# Binder design review: a DUF2262 domain-containing protein from Neisseriaceae

Target sequence: MTTLHILAQRHIPQITHLPDDTEETLEAECTLWAADSTLLIDSDTTPSIAALQAVSAQLAWLDQHQNAILQLIAENSRLAAPHHPQIAYTAFWLEDNASFCDFAVSAENWGEQLAECSLEDNGELSFSQISQN

Starting minibinder: SVLDRLRAFLELRKQLYKVAREITDEDEIARRLVELGEIDKGFPEALQRRFVVAAESLMAKNPTFARAYERVT

Predicted starting complex, target first:
Amino acid sequence: MTTLHILAQRHIPQITHLPDDTEETLEAECTLWAADSTLLIDSDTTPSIAALQAVSAQLAWLDQHQNAILQLIAENSRLAAPHHPQIAYTAFWLEDNASFCDFAVSAENWGEQLAECSLEDNGELSFSQISQN
Amino acid sequence: SVLDRLRAFLELRKQLYKVAREITDEDEIARRLVELGEIDKGFPEALQRRFVVAAESLMAKNPTFARAYERVT
């Protein structure tokens, strides 16, 4: 169990499962859009509490803004309207007191395709690309 | 899978941080950066941008790393 794991479990209440391992990169499970989702946290150094609180705020934002995220994807891709959309993963890149979030949306009718998006430290939502799982 | 690819990329970034943390010789840093850069080229461009973000953050904190990075890019 690393310092990152201990601090993440304490300050990111959305974590539903955190494996007991010694990896420097944290991989955990949470609930987003009423479904299981994988979250990953990357940090060069011991993260500040403020950065971990930013992760928690970003998770809450993603959970509360499904429609805005799906609209962004529809505006920037040729994907059909999703059936049972889910956030397949979130990745958080910690820097000083901030967190940068990349995430991917999946849907039952999108096959192996994922819509990759970002939530920047200034709160802006952006579309990146369609990828294959 | 996309998650497996992301995990492999996160491991690559961890190696980049270790280079800056553990190696003080500029020439050795440069050699390691060439090796890591070749691995980075195998990832999608979106992830390669995150490699650059990490490298630039390390350049700001470590002048020897910055000199080595500039030599290989």
């Amino acid at each position: 169990m690393t310092t990152l794991h201990i601090l993440a479990q304490r300050h990111i209440p959305q974590i539903t499962h955190l494996p007991d391992d010694t990896e420097e990169t944290l991989e955990a499970e949470c609930t987003l859009w009423a479904a299981d989702s994988t979250l990953l946290i990357d940090s060069d150094t011991t993260p500040s509490i403020a950065a971990l609180q930013a992760v928690s705020a970003q998770l809450a934002w993603l959970d509360q803004h499904q429609n805005a995220i799906l609209q962004l994807i529809a505006e920037n891709s040729r994907l059909a309207a999703p059936h049972h959309p889910q956030i397949a993963y979130t990745a958080f890149w910690l820097e000083d007191n901030a967190s940068f979030c990349d995430f991917a949306v999946s849907a039952e009718n999108w096959g192996e395709q994922l819509a990759e998006c970002s939530l920047e430290d200034n709160g802006e939502l952006s579309f990146s690309q369609i990828s294959q799982n | 899978s996309v998650l497996d690819r992301l995990r492999a990329f996160l491991e690559l970034r961890k190696q980049l941080y270790k280079v800056a943390r553990e190696i003080t010789d500029e020439d050795e840093i440069a050699r390691r950066l060439v090796e890591l850069g070749e691995i980075d080229k195998g990832f999608p461009e979106a992830l390669q941008r995150r490699f650059v973000v990490a490298a630039e953050s390390l350049m700001a904190k470590n002048p020897t790393f910055a000199r080595a990075y500039e030599r290989v890019t």

Nothing was measured in the lab; every structure and every call on a change's effect came from computational prediction.

## Leu6Phe

Leu6Phe, in the binder's first helix, ranked far lower than the starting design. The leucine had rested against the target's Leu40, Tyr89 and Ala91. The variant could not be placed on the target with confidence, so the cause remained unclear, and the starting design was kept.

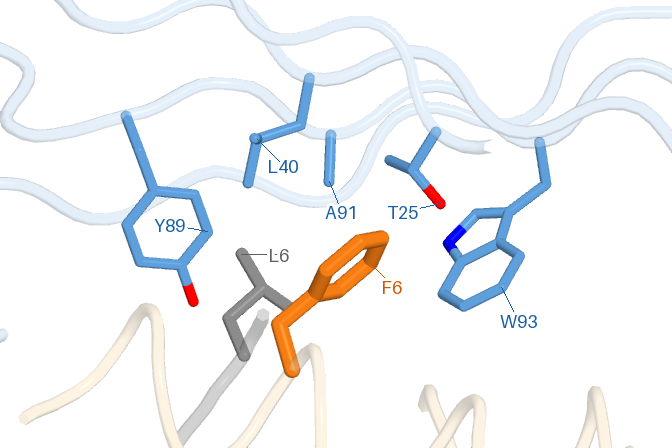
Leu6Phe near target Thr25, Leu40, Tyr89, Ala91 and Trp93, with the old side chain gray, the new one orange and target residues blue. Each close-up shows one of several predicted models, with close polar atoms joined by dashes; the text counts only contacts that most of the models share.

## Tyr17Arg

Tyr17Arg, further along that helix, was predicted to improve binding greatly. The tyrosine had only leaned on the target's Asp44; arginine kept that contact and added salt bridges to Glu24 and Asp42. The binder's Arg21 and Lys61 also gained salt bridges, although its Ser57 lost a hydrogen bond. A long, positive side chain probably suited this cluster of acids. The variant became the best design so far.

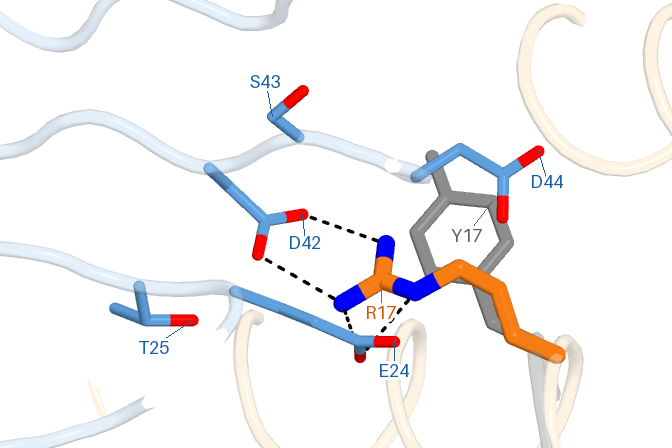
Tyr17Arg with target Glu24, Thr25, Asp42, Ser43 and Asp44.

## Ser1Asn

Predicted binding was essentially unchanged by Ser1Asn, at the binder's N-terminus. Serine had hardly reached the target's Asn133, whereas asparagine lay against it. Closer contact between two chain ends apparently added little, and serine was retained.

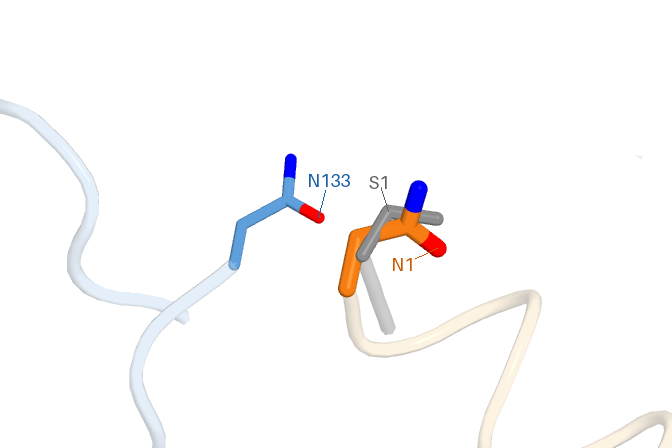
Ser1Asn beside target Asn133.

## Leu3Met

Leu3Met, near the start of the first helix, ranked about level with the best design so far. Leucine had touched the target's Thr38, and the flexible methionine reached Leu40 and Tyr89 as well. The wider hydrophobic contact brought no evident advantage, so leucine stayed.

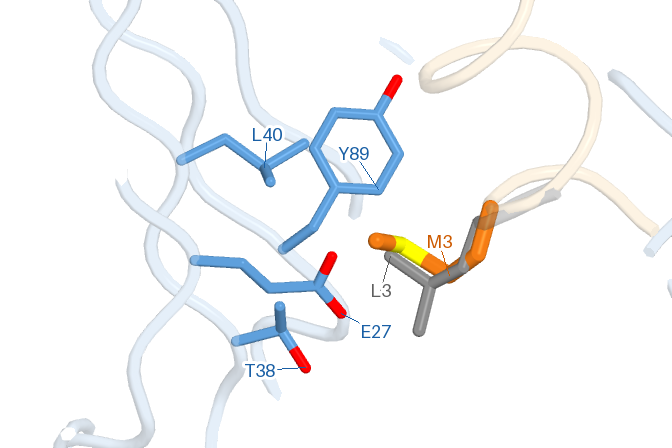
Leu3Met with target Glu27, Thr38, Leu40 and Tyr89.

## Ser57Lys

In the third helix, Ser57Lys had a strongly negative predicted effect. Serine had only grazed the target's Asp44, Glu95 and Asp96, while lysine formed salt bridges with both aspartates. However, the binder's Arg13 lost its bridge to target Glu95, and its Val53 left target Phe100. The longer side chain may have disturbed more valuable contacts than it created, and it was rejected.

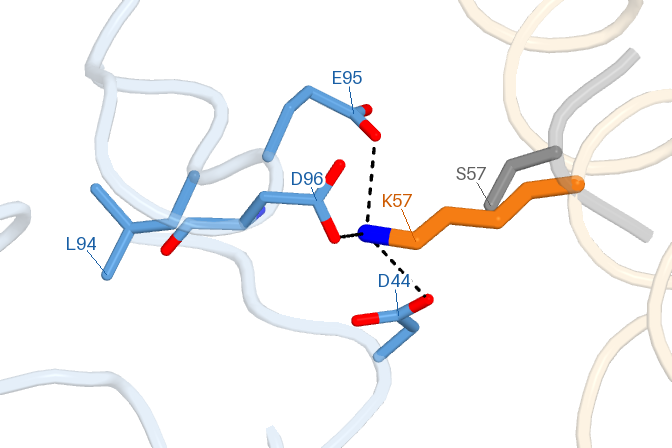
Ser57Lys with target Asp44, Leu94, Glu95 and Asp96.

## Val53Glu

Val53Glu, one helical turn earlier, was predicted to impair binding. Valine had fitted against the target's Glu95 and Phe100, but glutamate scarcely met Phe100, and the binder's Leu10 lost contact with target Thr25. A carboxylate was probably a poor partner for an aromatic ring flanked by an acid. Valine was kept.

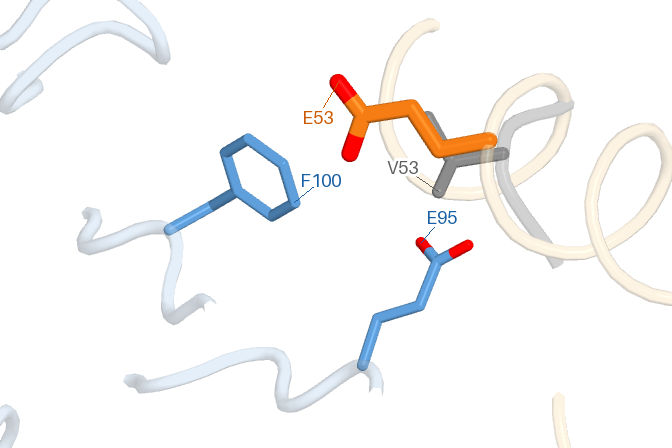
Val53Glu with target Glu95 and Phe100.

## Arg50Thr

Arg50Thr, also in the third helix, ranked worse. Arginine had lain against the target's Trp93 and Phe100 while forming a salt bridge with Asp102; threonine preserved only the aromatic contacts. The binder's neighboring Arg49 picked up Phe100, Asp102 and Glu120, but this apparently did not replace a positive charge at position 50. The change was dropped.

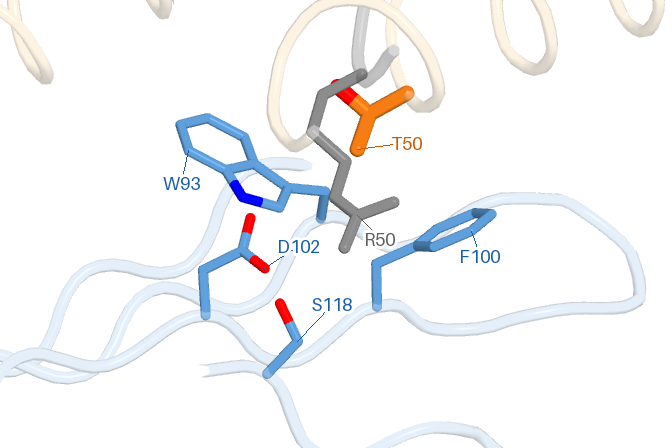
Arg50Thr with target Trp93, Phe100, Asp102 and Ser118.

## Arg13Phe

Predicted binding was sharply reduced by Arg13Phe, in the first helix. Arginine had bridged the target's Asp42 and Glu95 while resting on Trp93. Phenylalanine still met the tryptophan but could pair with neither acid, suggesting that nonpolar contact alone was insufficient here. Arginine remained.

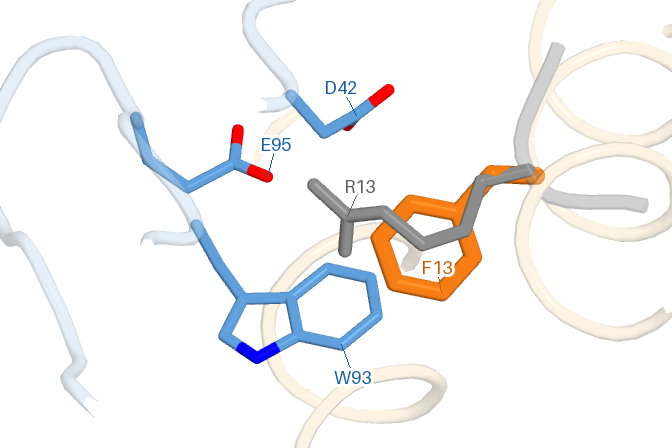
Arg13Phe with target Asp42, Trp93 and Glu95.

## Arg17Asn

Arg17Asn ranked far below the best design so far. The arginine's salt bridges to target Glu24 and Asp42 gave way to a hydrogen bond with Asp44, and the binder's Arg21 also lost Glu24. Like the original tyrosine, asparagine was polar but neutral, which pointed to charge as the useful property at this position. Arg17 was retained.

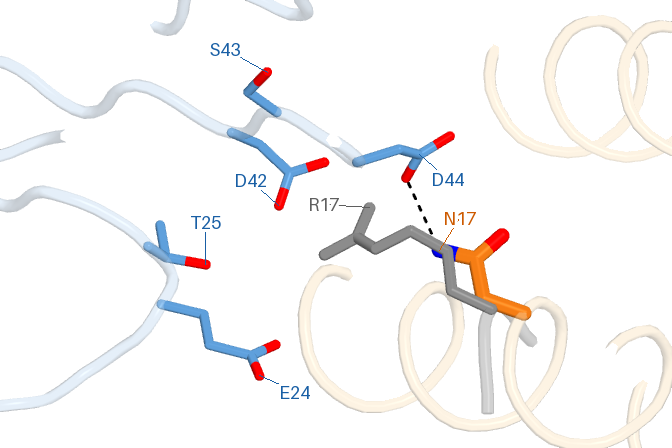
Arg17Asn with target Glu24, Thr25, Asp42, Ser43 and Asp44.

## Arg50Asp

Reversing a charge with Arg50Asp was predicted to impair binding severely. Aspartate touched the target's Trp93 and hydrogen-bonded to it, but gave up Phe100 and placed a negative charge near Asp102, the arginine's former partner. Repulsion on top of a lost salt bridge could explain why this variant fared worse than the threonine one. It was discarded.

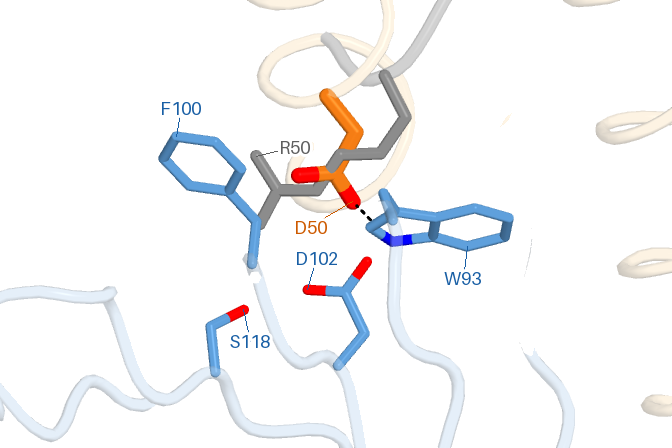
Arg50Asp with target Trp93, Phe100, Asp102 and Ser118.

## Arg21His

Arg21His, late in the first helix, made no appreciable difference to predicted binding. Arginine had formed salt bridges with the target's Glu24 and Asp44 and a hydrogen bond to the Asp44 backbone; histidine made just a hydrogen bond to Asp44. These bridges therefore seemed dispensable, although with nothing gained, arginine stayed.

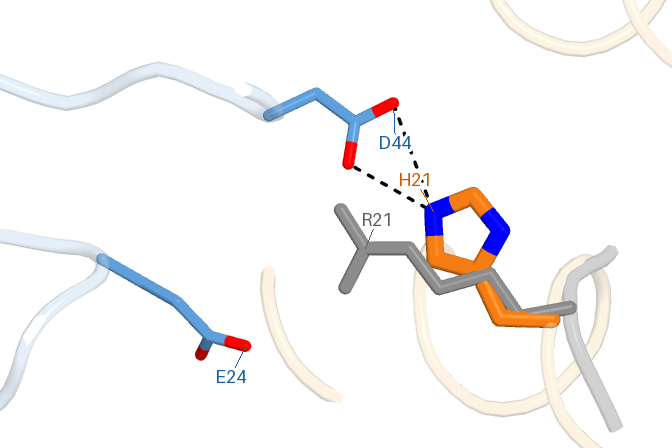
Arg21His with target Glu24 and Asp44.

## Leu6Phe in the Arg17 background

Made on the design carrying Arg17, Leu6Phe ranked higher. Here leucine had contacted the target's Leu40, Tyr89 and Trp93, whereas phenylalanine lay against Tyr89, Ala91 and Asp102. The binder's Leu3 took over target Leu40 and its Val2 reached target Glu116, while its Arg17 and Arg21 both lost target Glu24.

The larger ring may have covered the target's strands better. The same change had ranked far lower with Tyr17, so Arg17 perhaps anchored the helix enough to accommodate it, though the contacts did not establish this. The variant carrying both changes became the best design so far.

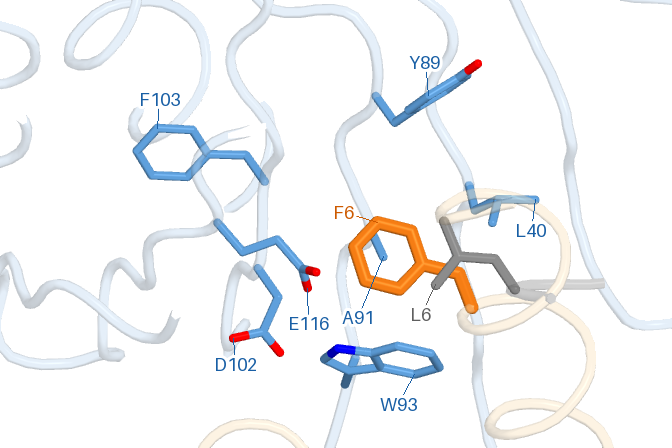
Leu6Phe with target Leu40, Tyr89, Ala91, Trp93, Asp102, Phe103 and Glu116.

## Arg13Val

The predicted effect of Arg13Val was strongly negative. In this background, arginine had added a hydrogen bond to the backbone of target Leu94 to its contacts with Asp42, Glu95 and Trp93. Valine only brushed Asp42 and Trp93, and the binder's Leu47 also lost target Trp93 and Asp102. Valine probably lacked both the reach and the charge for this site, and was not adopted.

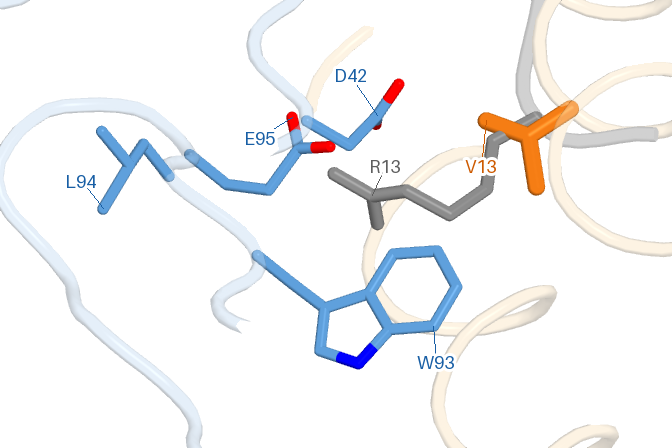
Arg13Val with target Asp42, Trp93, Leu94 and Glu95.

## Arg13Asp

Arg13Asp ranked far worse than the best design so far and was set aside. No reliable bound arrangement emerged, so its contacts could not be read. A short acid replacing the arginine between target Asp42 and Glu95 would be expected to turn attraction into repulsion, consistent with the need for positive charge suggested by phenylalanine and valine.

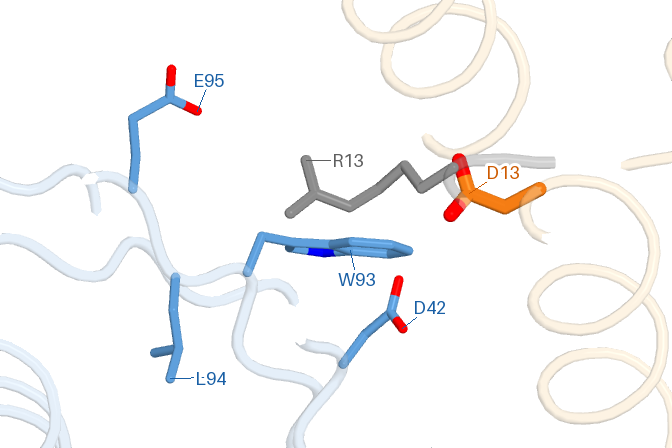
Arg13Asp with target Asp42, Trp93, Leu94 and Glu95.

## Leu3Pro

With Leu3Pro, predicted binding was greatly reduced. Leucine had covered the target's Leu40 and Tyr89, while proline met Tyr89 and Asn133. The binder's Val2 moved from target Tyr89 and Leu114 to Thr38 and Leu40. Since methionine had been tolerated, proline's rigid ring or shorter reach may have shifted how the start of the helix sat. Leucine was kept.

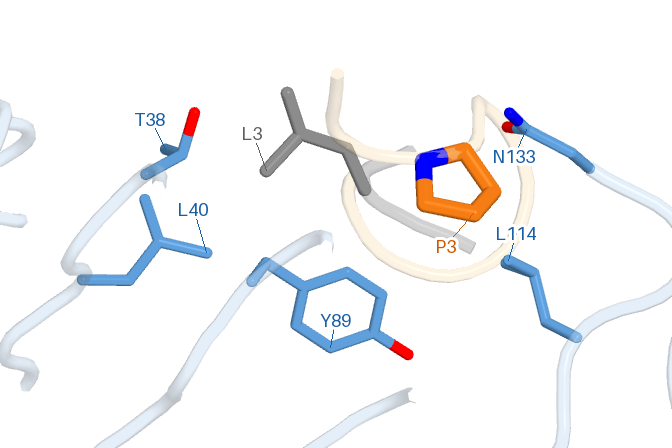
Leu3Pro with target Thr38, Leu40, Tyr89, Leu114 and Asn133.

## Pro44Arg

Pro44Arg, in the loop before the binder's third helix, ranked much lower. Proline had rested on the target's Gln129, and the variant's placement was too uncertain to interpret. Proline's rigidity may have helped shape the loop, but no contacts could confirm that. The change was not carried forward.

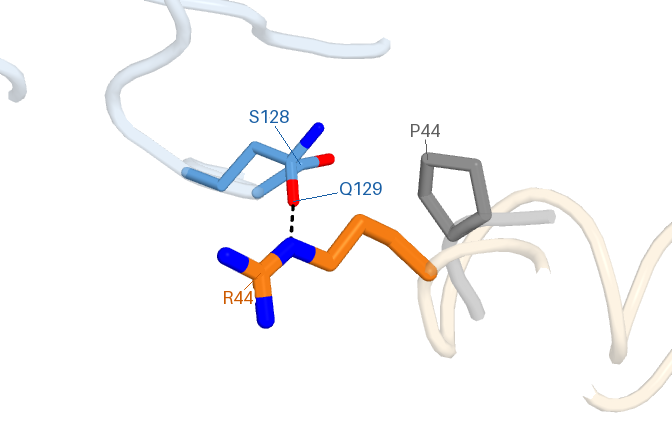
Pro44Arg near target Ser128 and Gln129.

## Lys14Trp

Lys14Trp, in the first helix, was predicted to impair binding. Lysine had made only slight contact with the target's Glu24; tryptophan pressed against it, and the binder's Arg17 gained a salt bridge to target Glu95. These gains did not explain the decline, although removing a positive charge near an acidic surface may have contributed. Lysine stayed.

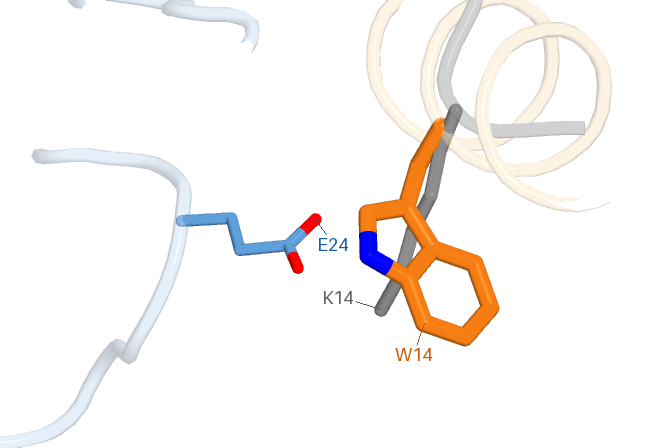
Lys14Trp beside target Glu24.

## The final design

The best design overall combined Tyr17Arg and Leu6Phe. It ranked far higher than the starting design, and its interface was predicted with confidence.

Final minibinder: SVLDRFRAFLELRKQLRKVAREITDEDEIARRLVELGEIDKGFPEALQRRFVVAAESLMAKNPTFARAYERVT

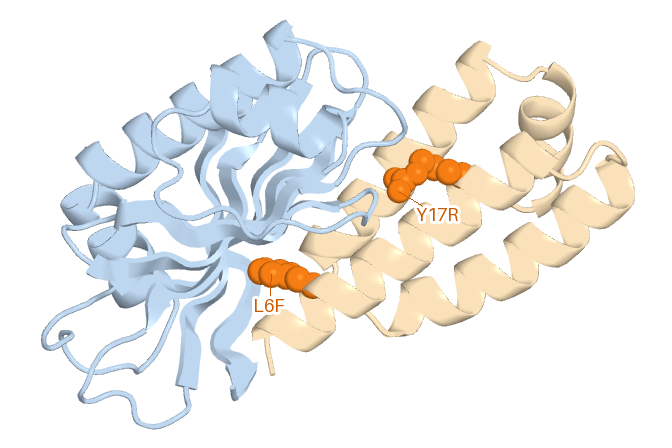
The whole final complex, with the target pale blue, the binder pale orange and the side chains that differ from the start as orange spheres.

## What the target wants from a binder

The predictions favored arginine at three binder positions: 13, spanning target Asp42 and Glu95 beside Trp93; 17, pairing with target Asp42 next to Asp44; and 50, lying on target Trp93 and Phe100 while bridging Asp102 and Glu120. Every neutral or acidic alternative tried at these positions ranked lower. Arginine probably suited this mixed surface because it offered both a charge and a long side chain to lay against neighboring residues.

Hydrophobic side chains supplied the other main part of the modelled interface. Binder position 3 accepted leucine or methionine near target Leu40 and Tyr89, and position 53 favored valine over glutamate beside target Phe100. Phenylalanine at position 6, over target Tyr89 and Ala91, was favored only with Arg17 present. The binder's Val2, Phe9, Leu10 and Leu47 also contacted the target's strands but were never varied, and positions 1 and 21 each tolerated the one change tried.

The predictions argued against acids at binder positions 13, 50 and 53, proline at 3 and tryptophan at 14. They also argued against adding positive charge indiscriminately, since lysine in place of Ser57 and arginine in place of Pro44 both ranked far lower. Extra contacts alone were a poor guide, and the favored designs were those that added to the interface while keeping the central arginines paired with the target's acids.